# Nanobody replacements against a DUF1851 domain-containing protein

The target is a bacterial DUF1851 domain-containing protein: MSGSTTLLIEIGQSWGWTGIAPVQVVKENPFGNLLAQDTNGKYWRLCPEEVSCEIIAESKLELDLLFEDRSFLDDWYMTPLVSLAEDLCGPLPKNRKYHPRVPVVLCGDYGGSNLVTVDQIDQLRFSGDIGRQIKDLPDGSEIELKVVE

The starting nanobody, numbered sequentially along its chain: QVQLVESGGGSVQAGGSLRLSCVASGDTDSIRRVGWFRQAPGKEREGVAALLTKNRVTYYADSVKGRFTVSLDNAKNTVYLQMNSLKPEDTALYYCAAYARRSLGRDIFLPFDYWGQGTQVTVSA

Every structure and binding effect described here is predicted by computation, not measured.

## Y59K

Y59K ranks lower than the starting design, which remains the template. The replacement trades an aromatic ring in the binder's CDR2 for a flexible, positively charged chain. Neither version has a reliable placement on the target, so contacts cannot explain the drop.

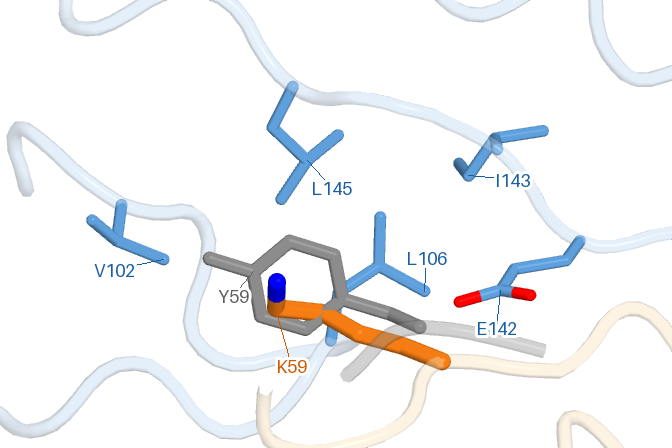
Y59K near target Val102, Leu106, Ile143 and Leu145, with the old side chain gray, the new one orange and target residues blue. Throughout, dashed lines are the polar contacts of just the one model drawn; the text follows the consensus of the predictions, so the two can differ.

## G105P

G105P is predicted to be deleterious and is set aside. Proline restricts the CDR3 backbone where glycine leaves it free, which may be the cost, but the binding mode is uncertain both before and after.

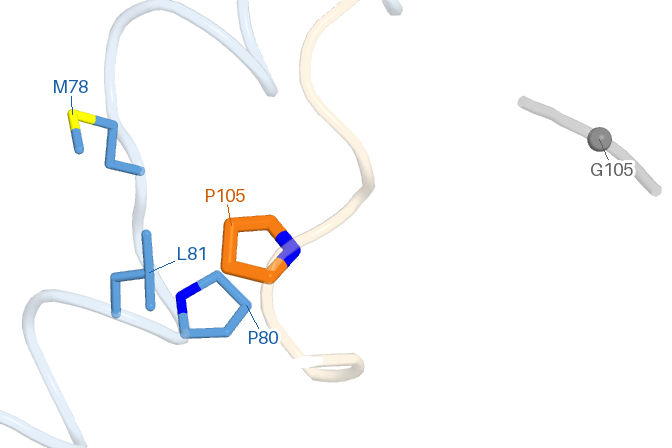
G105P near target Met78, Pro80 and Leu81, with the old binder laid onto the new pose.

## R56A + R102W + L104N

This step ranks worse, and the template is unchanged. It removes a positive charge from each of CDR2 and CDR3 and swaps a CDR3 leucine for a polar amide. With no dependable pose, the loss cannot be traced to any one replacement.

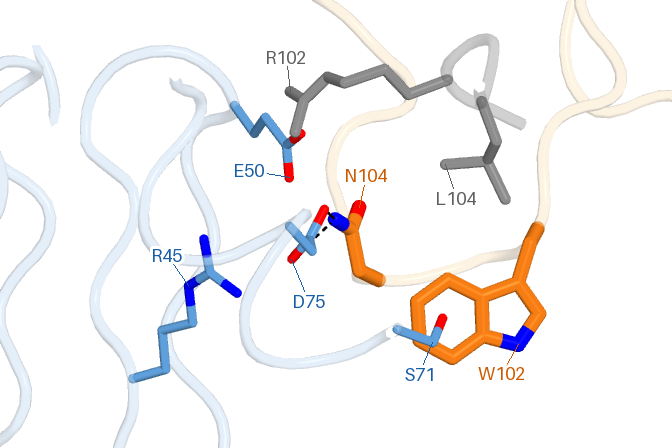
R102W and L104N near target Arg45, Glu50, Ser71 and Asp75, with the old binder laid onto the new pose.

## F109E

F109E ranks higher and becomes the template. The binder now has a pose that can be interpreted, yet its new Glu109 in CDR3 only grazes target Asp109, a like charge. That contact does not explain the gain; losing the phenylalanine may instead change how the loop sits.

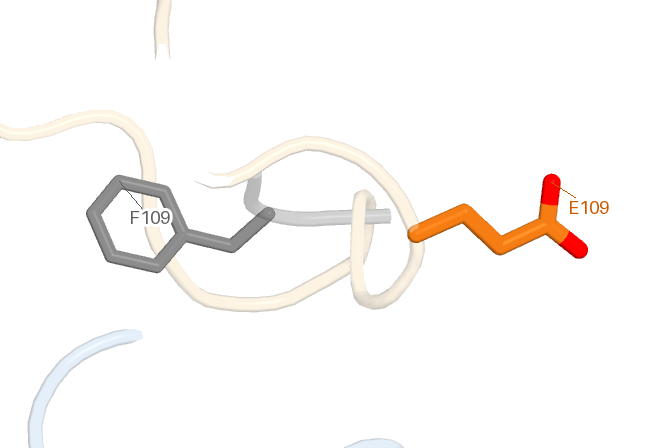
F109E, with the old binder laid onto the new pose and no target residue close enough to be drawn.

## Y59W + R102K + F112I

Together these replacements are predicted to be beneficial, and all three enter the template. In CDR2, Tyr59 lay against target Val102, Leu106, Cys107 and Leu145. Trp59 meets Val102, Ile143 and Leu145, a nonpolar patch that plausibly suits a broad ring.

In CDR3, Arg102 formed salt bridges with target Glu49 and Asp75 but sat near the like-charged target Arg45, while Phe112 touched target Cys107. Neither Lys102 nor Ile112 keeps a steady contact.

The pose shifts as well. Binder Arg33 gives up a salt bridge to target Glu50, hydrogen-bonds to the backbone of target Val104 and Val105, and rests against Cys107. Binder Ile108 leaves target Pro80 and Leu81. With so much moving, no single replacement earns the credit.

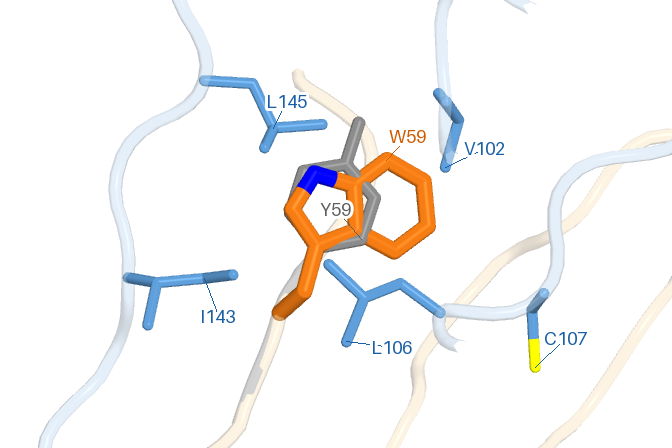
Y59W with target Val102, Leu106, Cys107, Ile143 and Leu145.

## L110N

L110N ranks far lower, so the template keeps its leucine. Leu110 in CDR3 lies against the target's helical Ser71 and Asp75, whereas Asn110 finds no lasting partner. The pose moves, and binder Arg33, Leu52 and Tyr99 lose contact with target Cys107, Leu106 and Val105, respectively. The leucine seems to help seat the whole binder, a job the polar amide does not take over.

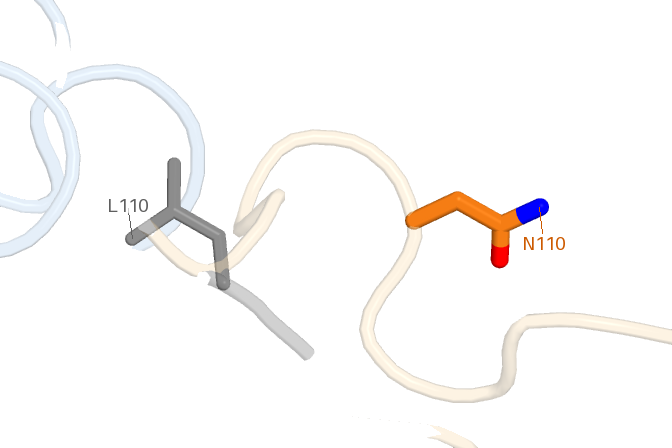
L110N, with the old binder laid onto the new pose and no target residue near enough to show.

## Y99R

With Y99R the design ranks far better, making it the new template. Tyr99 in CDR3 hydrogen-bonded to target Glu50 and touched Val104 and Val105. Arg99 still lies along Glu50 and Val104, but now forms a salt bridge with the glutamate. Arginine probably suits this spot because its long chain can cover the valine while its charged tip reaches the acid.

Binder Arg101 loses its own bridge to Glu50. Meanwhile binder Leu104 and Leu110 gain contact with target Phe72, and binder Ile108 with target Ile56, so better nonpolar packing may share in the gain.

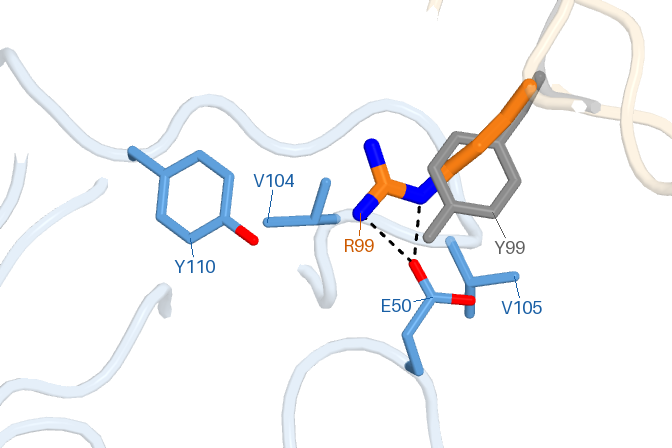
Y99R with target Glu50, Val104, Val105 and Tyr110.

## A50I + R101L + L104Y

This combination is predicted to be strongly deleterious and is dropped. In the template, Ala50 in CDR2 sits against target Leu106 and Cys107, Arg101 pairs with target Glu54, and Leu104 touches target Phe72. The variant has no reliable pose. Crowding at binder position 50 and the lost charge at 101 are both plausible causes, but neither is isolated.

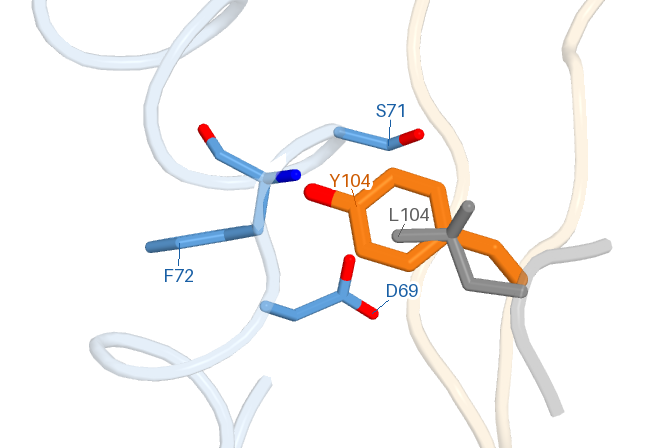
L104Y near target Asp69, Ser71 and Phe72.

## R101N + L104W + R106S

The template stands, as these three CDR3 replacements rank far worse. Asn101 loses the salt bridge to target Glu54, and Trp104 only brushes target Ser71 where leucine met Phe72. Ser106 gives up arginine's faint contact with target Leu66 and Asp69. Binder Ile108 also leaves target Ile56. A new bridge from binder Arg32 to target Glu50 apparently cannot offset these losses.

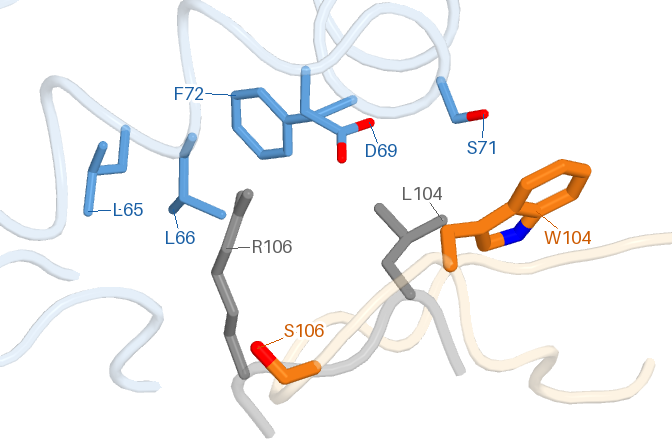
L104W and R106S near target Leu65, Leu66, Asp69, Ser71 and Phe72.

## G35N + R56N + R101K

This step ranks far lower and is not carried forward. In the template, Gly35 in CDR1 just reaches target Cys107, Arg56 skims target Gly140 and Ser141, and Arg101 bridges to target Glu54. The variant cannot be placed with confidence, even though lysine keeps the charge at 101. A side chain at binder position 35 may crowd the target loop, but the three effects cannot be separated.

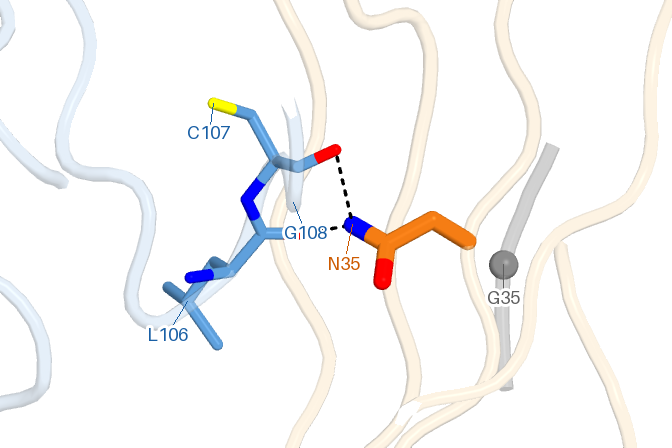
G35N near target Leu106, Cys107 and Gly108.

## L104F

L104F is predicted to be neutral, and Leu104 stays in the template. The new ring rests on target Ser71 instead of Phe72, and binder Pro111 loses contact with target Glu50. This suggests that the Phe72 contact from this CDR3 position is dispensable, at least when another touch on the helix replaces it.

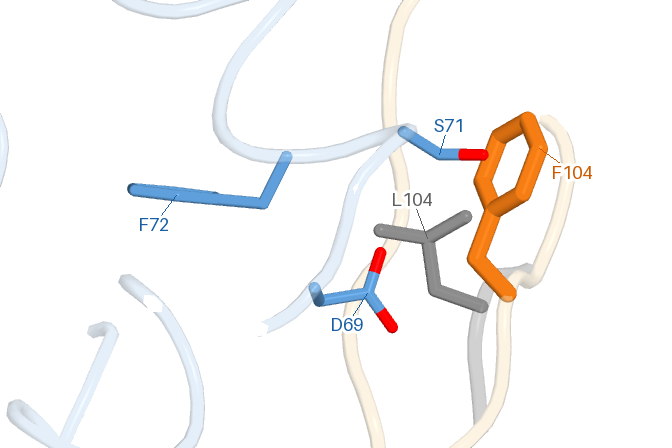
L104F with target Asp69, Ser71 and Phe72.

## T58V + W59Y + L104V

These replacements rank worse than the template and are discarded. Val58 keeps threonine's backbone hydrogen bonds to target Ser141 and Ile143 and adds contact with Glu142. Tyr59 touches target Cys107 but loses tryptophan's reach to Ile143, and binder Arg33 comes away from Cys107. Val104 meets target Ser71 instead of Phe72. Since a similar switch was neutral in L104F, the smaller ring at 59 is a reasonable suspect, though it is not tested alone.

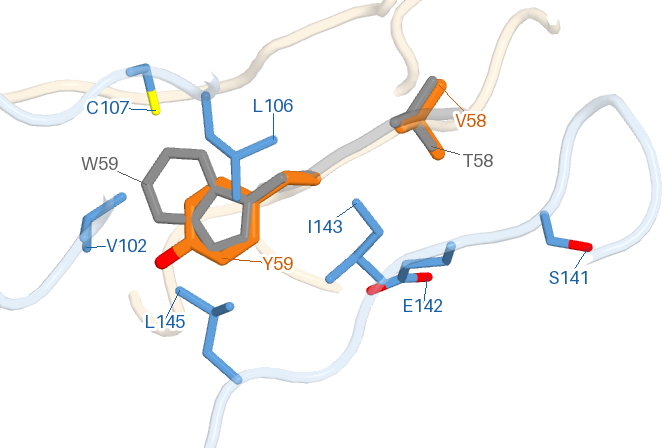
T58V and W59Y with target Val102, Leu106, Cys107, Glu142, Ile143 and Leu145.

## N55R

N55R ranks lower, leaving the template as it is. Asn55 in CDR2 hydrogen-bonds to the backbone of target Ile134 and pairs its own backbone with Gly140. Arg55 keeps both links, adds hydrogen bonds to the backbone of target Lys135 and Leu137, and forms a salt bridge with Asp139.

The losses lie elsewhere: binder Arg33 leaves target Val105, binder Arg45 loses its bridge to target Asp109, and binder Leu104 leaves target Phe72. Accommodating the long side chain may disturb more than the local gains repay.

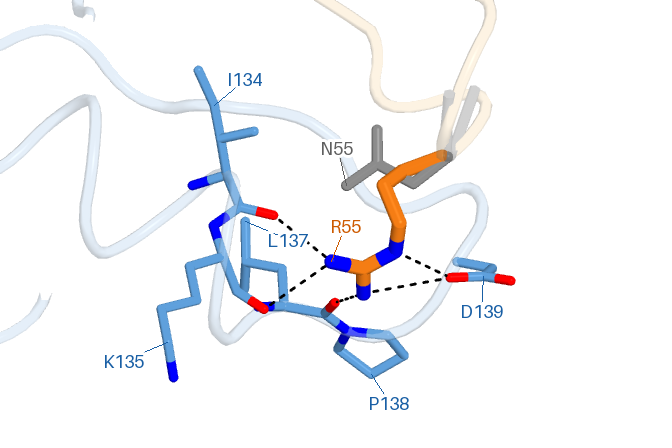
N55R with target Ile134, Lys135, Leu137, Pro138 and Asp139.

## N55H + T58K + I108M

A strongly deleterious effect is predicted for this set, which is not kept. His55 touches target Ile134 without asparagine's hydrogen bonds, and the backbone link to target Gly140 passes to binder Arg56. Lys58 preserves the backbone pairing with target Ser141 and Ile143. In CDR3, Met108 trades target Ile56 and Leu66 for Phe72, while binder Leu104 loses Phe72 and binder Leu110 loses both Ser71 and Phe72. Methionine may displace the two leucines, but the CDR2 changes could also contribute.

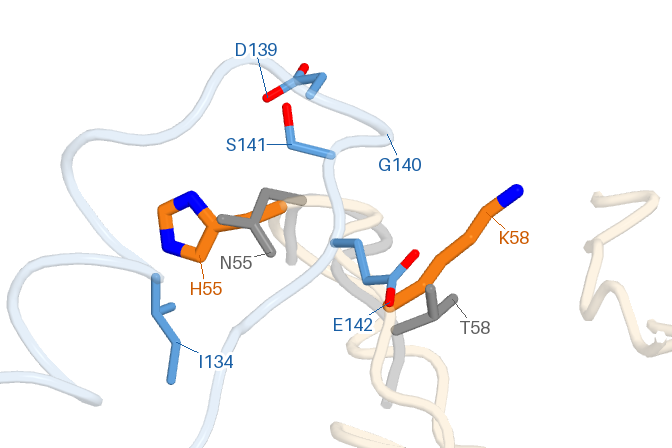
N55H and T58K with target Ile134, Asp139, Gly140, Ser141 and Glu142.

## L110F

L110F ranks far worse, and the template again retains Leu110. Phenylalanine touches the same target residues, Ser71, Phe72 and Asp75, and the only loss is a distant hydrogen bond from binder Glu44 to target Ser113. The contacts hardly account for so large a drop. Taken with L110N, the result suggests that leucine's shape matters as well as its nonpolar character.

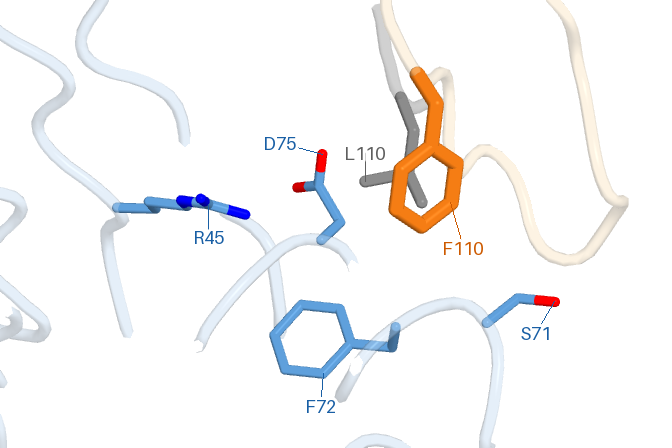
L110F with target Arg45, Ser71, Phe72 and Asp75.

## V57I + I108P + L110G

The design ranks far lower with these replacements, and none is adopted. Ile57 in CDR2 adds target Ser141 to valine's contact with Ile143. Pro108 moves from target Ile56 and Leu66 to Pro80 and Leu81, and Gly110 loses hold of the target helix.

The pose shifts, breaking the bridge from binder Arg45 to target Asp109. Binder Arg33 and Ala50 leave target Cys107, although Trp59 picks it up and Arg33 gains target Leu106. Losing Leu110 is a likely cause, given the single replacements there, but proline may also reshape CDR3.

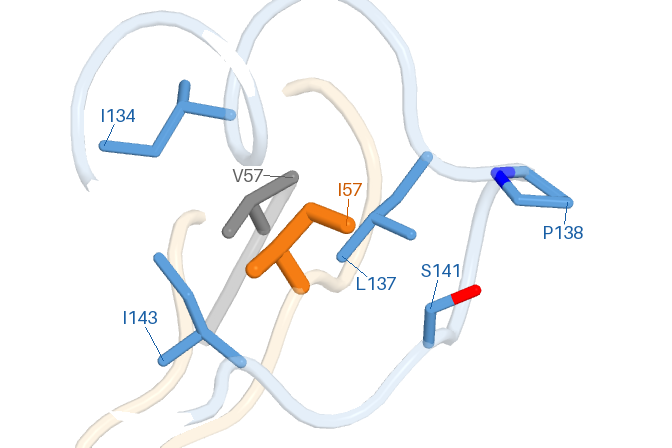
V57I with target Ile134, Leu137, Pro138, Ser141 and Ile143.

## The resulting design

The best design is the template reached with Y99R, carrying Y59W + Y99R + R102K + F109E + F112I. It ranks far higher than the start, and its interface is predicted with confidence.

Its sequence: QVQLVESGGGSVQAGGSLRLSCVASGDTDSIRRVGWFRQAPGKEREGVAALLTKNRVTWYADSVKGRFTVSLDNAKNTVYLQMNSLKPEDTALYYCAARARKSLGRDIELPIDYWGQGTQVTVSA

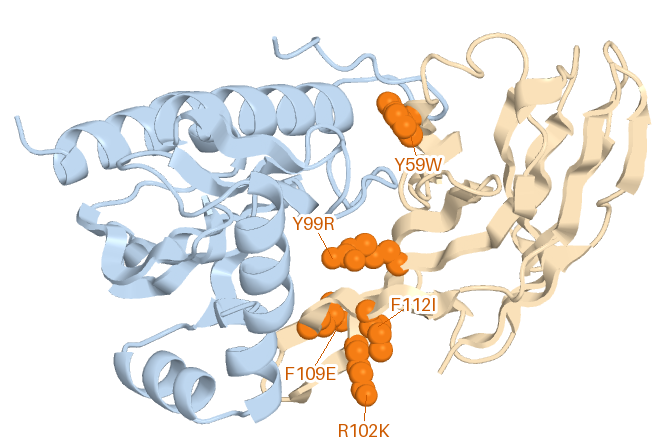
The whole complex, with the target pale blue, the binder pale orange and the side chains that differ from the start as orange spheres.

## What this target wants from a binder

The predictions favor positive charge facing the target's Glu50 and Glu54. Binder Arg99 at Glu50 has the clearest support, from a single replacement. Arg101 at Glu54 looks worth keeping, although it is only ever changed alongside other residues.

They also favor aliphatic CDR3 side chains on the neighboring surface: Leu110 against target Ser71, Phe72 and Asp75, and Ile108 against target Ile56 and Leu66. Binder position 104 accepts leucine or phenylalanine.

The target loop from Val102 to Cys107 is held by binder Arg33, Phe37, Ala50, Leu52 and Trp59, which combine backbone hydrogen bonds with nonpolar cover. Trp59 also reaches target Ile143 and Leu145, while binder Asn55 and Thr58 pair with the backbone of target Gly140, Ser141 and Ile143. In the framework, binder Glu44, Arg45 and Lys65 add polar links to target Ser113, Asp109 and Glu144, respectively.

The predictions argue most clearly against asparagine or phenylalanine at binder position 110, and less strongly against arginine at 55. Lysine at 59 and proline at 105 are disfavored in the starting design, while larger residues at 35 and 50 are suspect only from combined steps. Extra contacts at one position are worth pursuing only if the rest of the interface stays seated.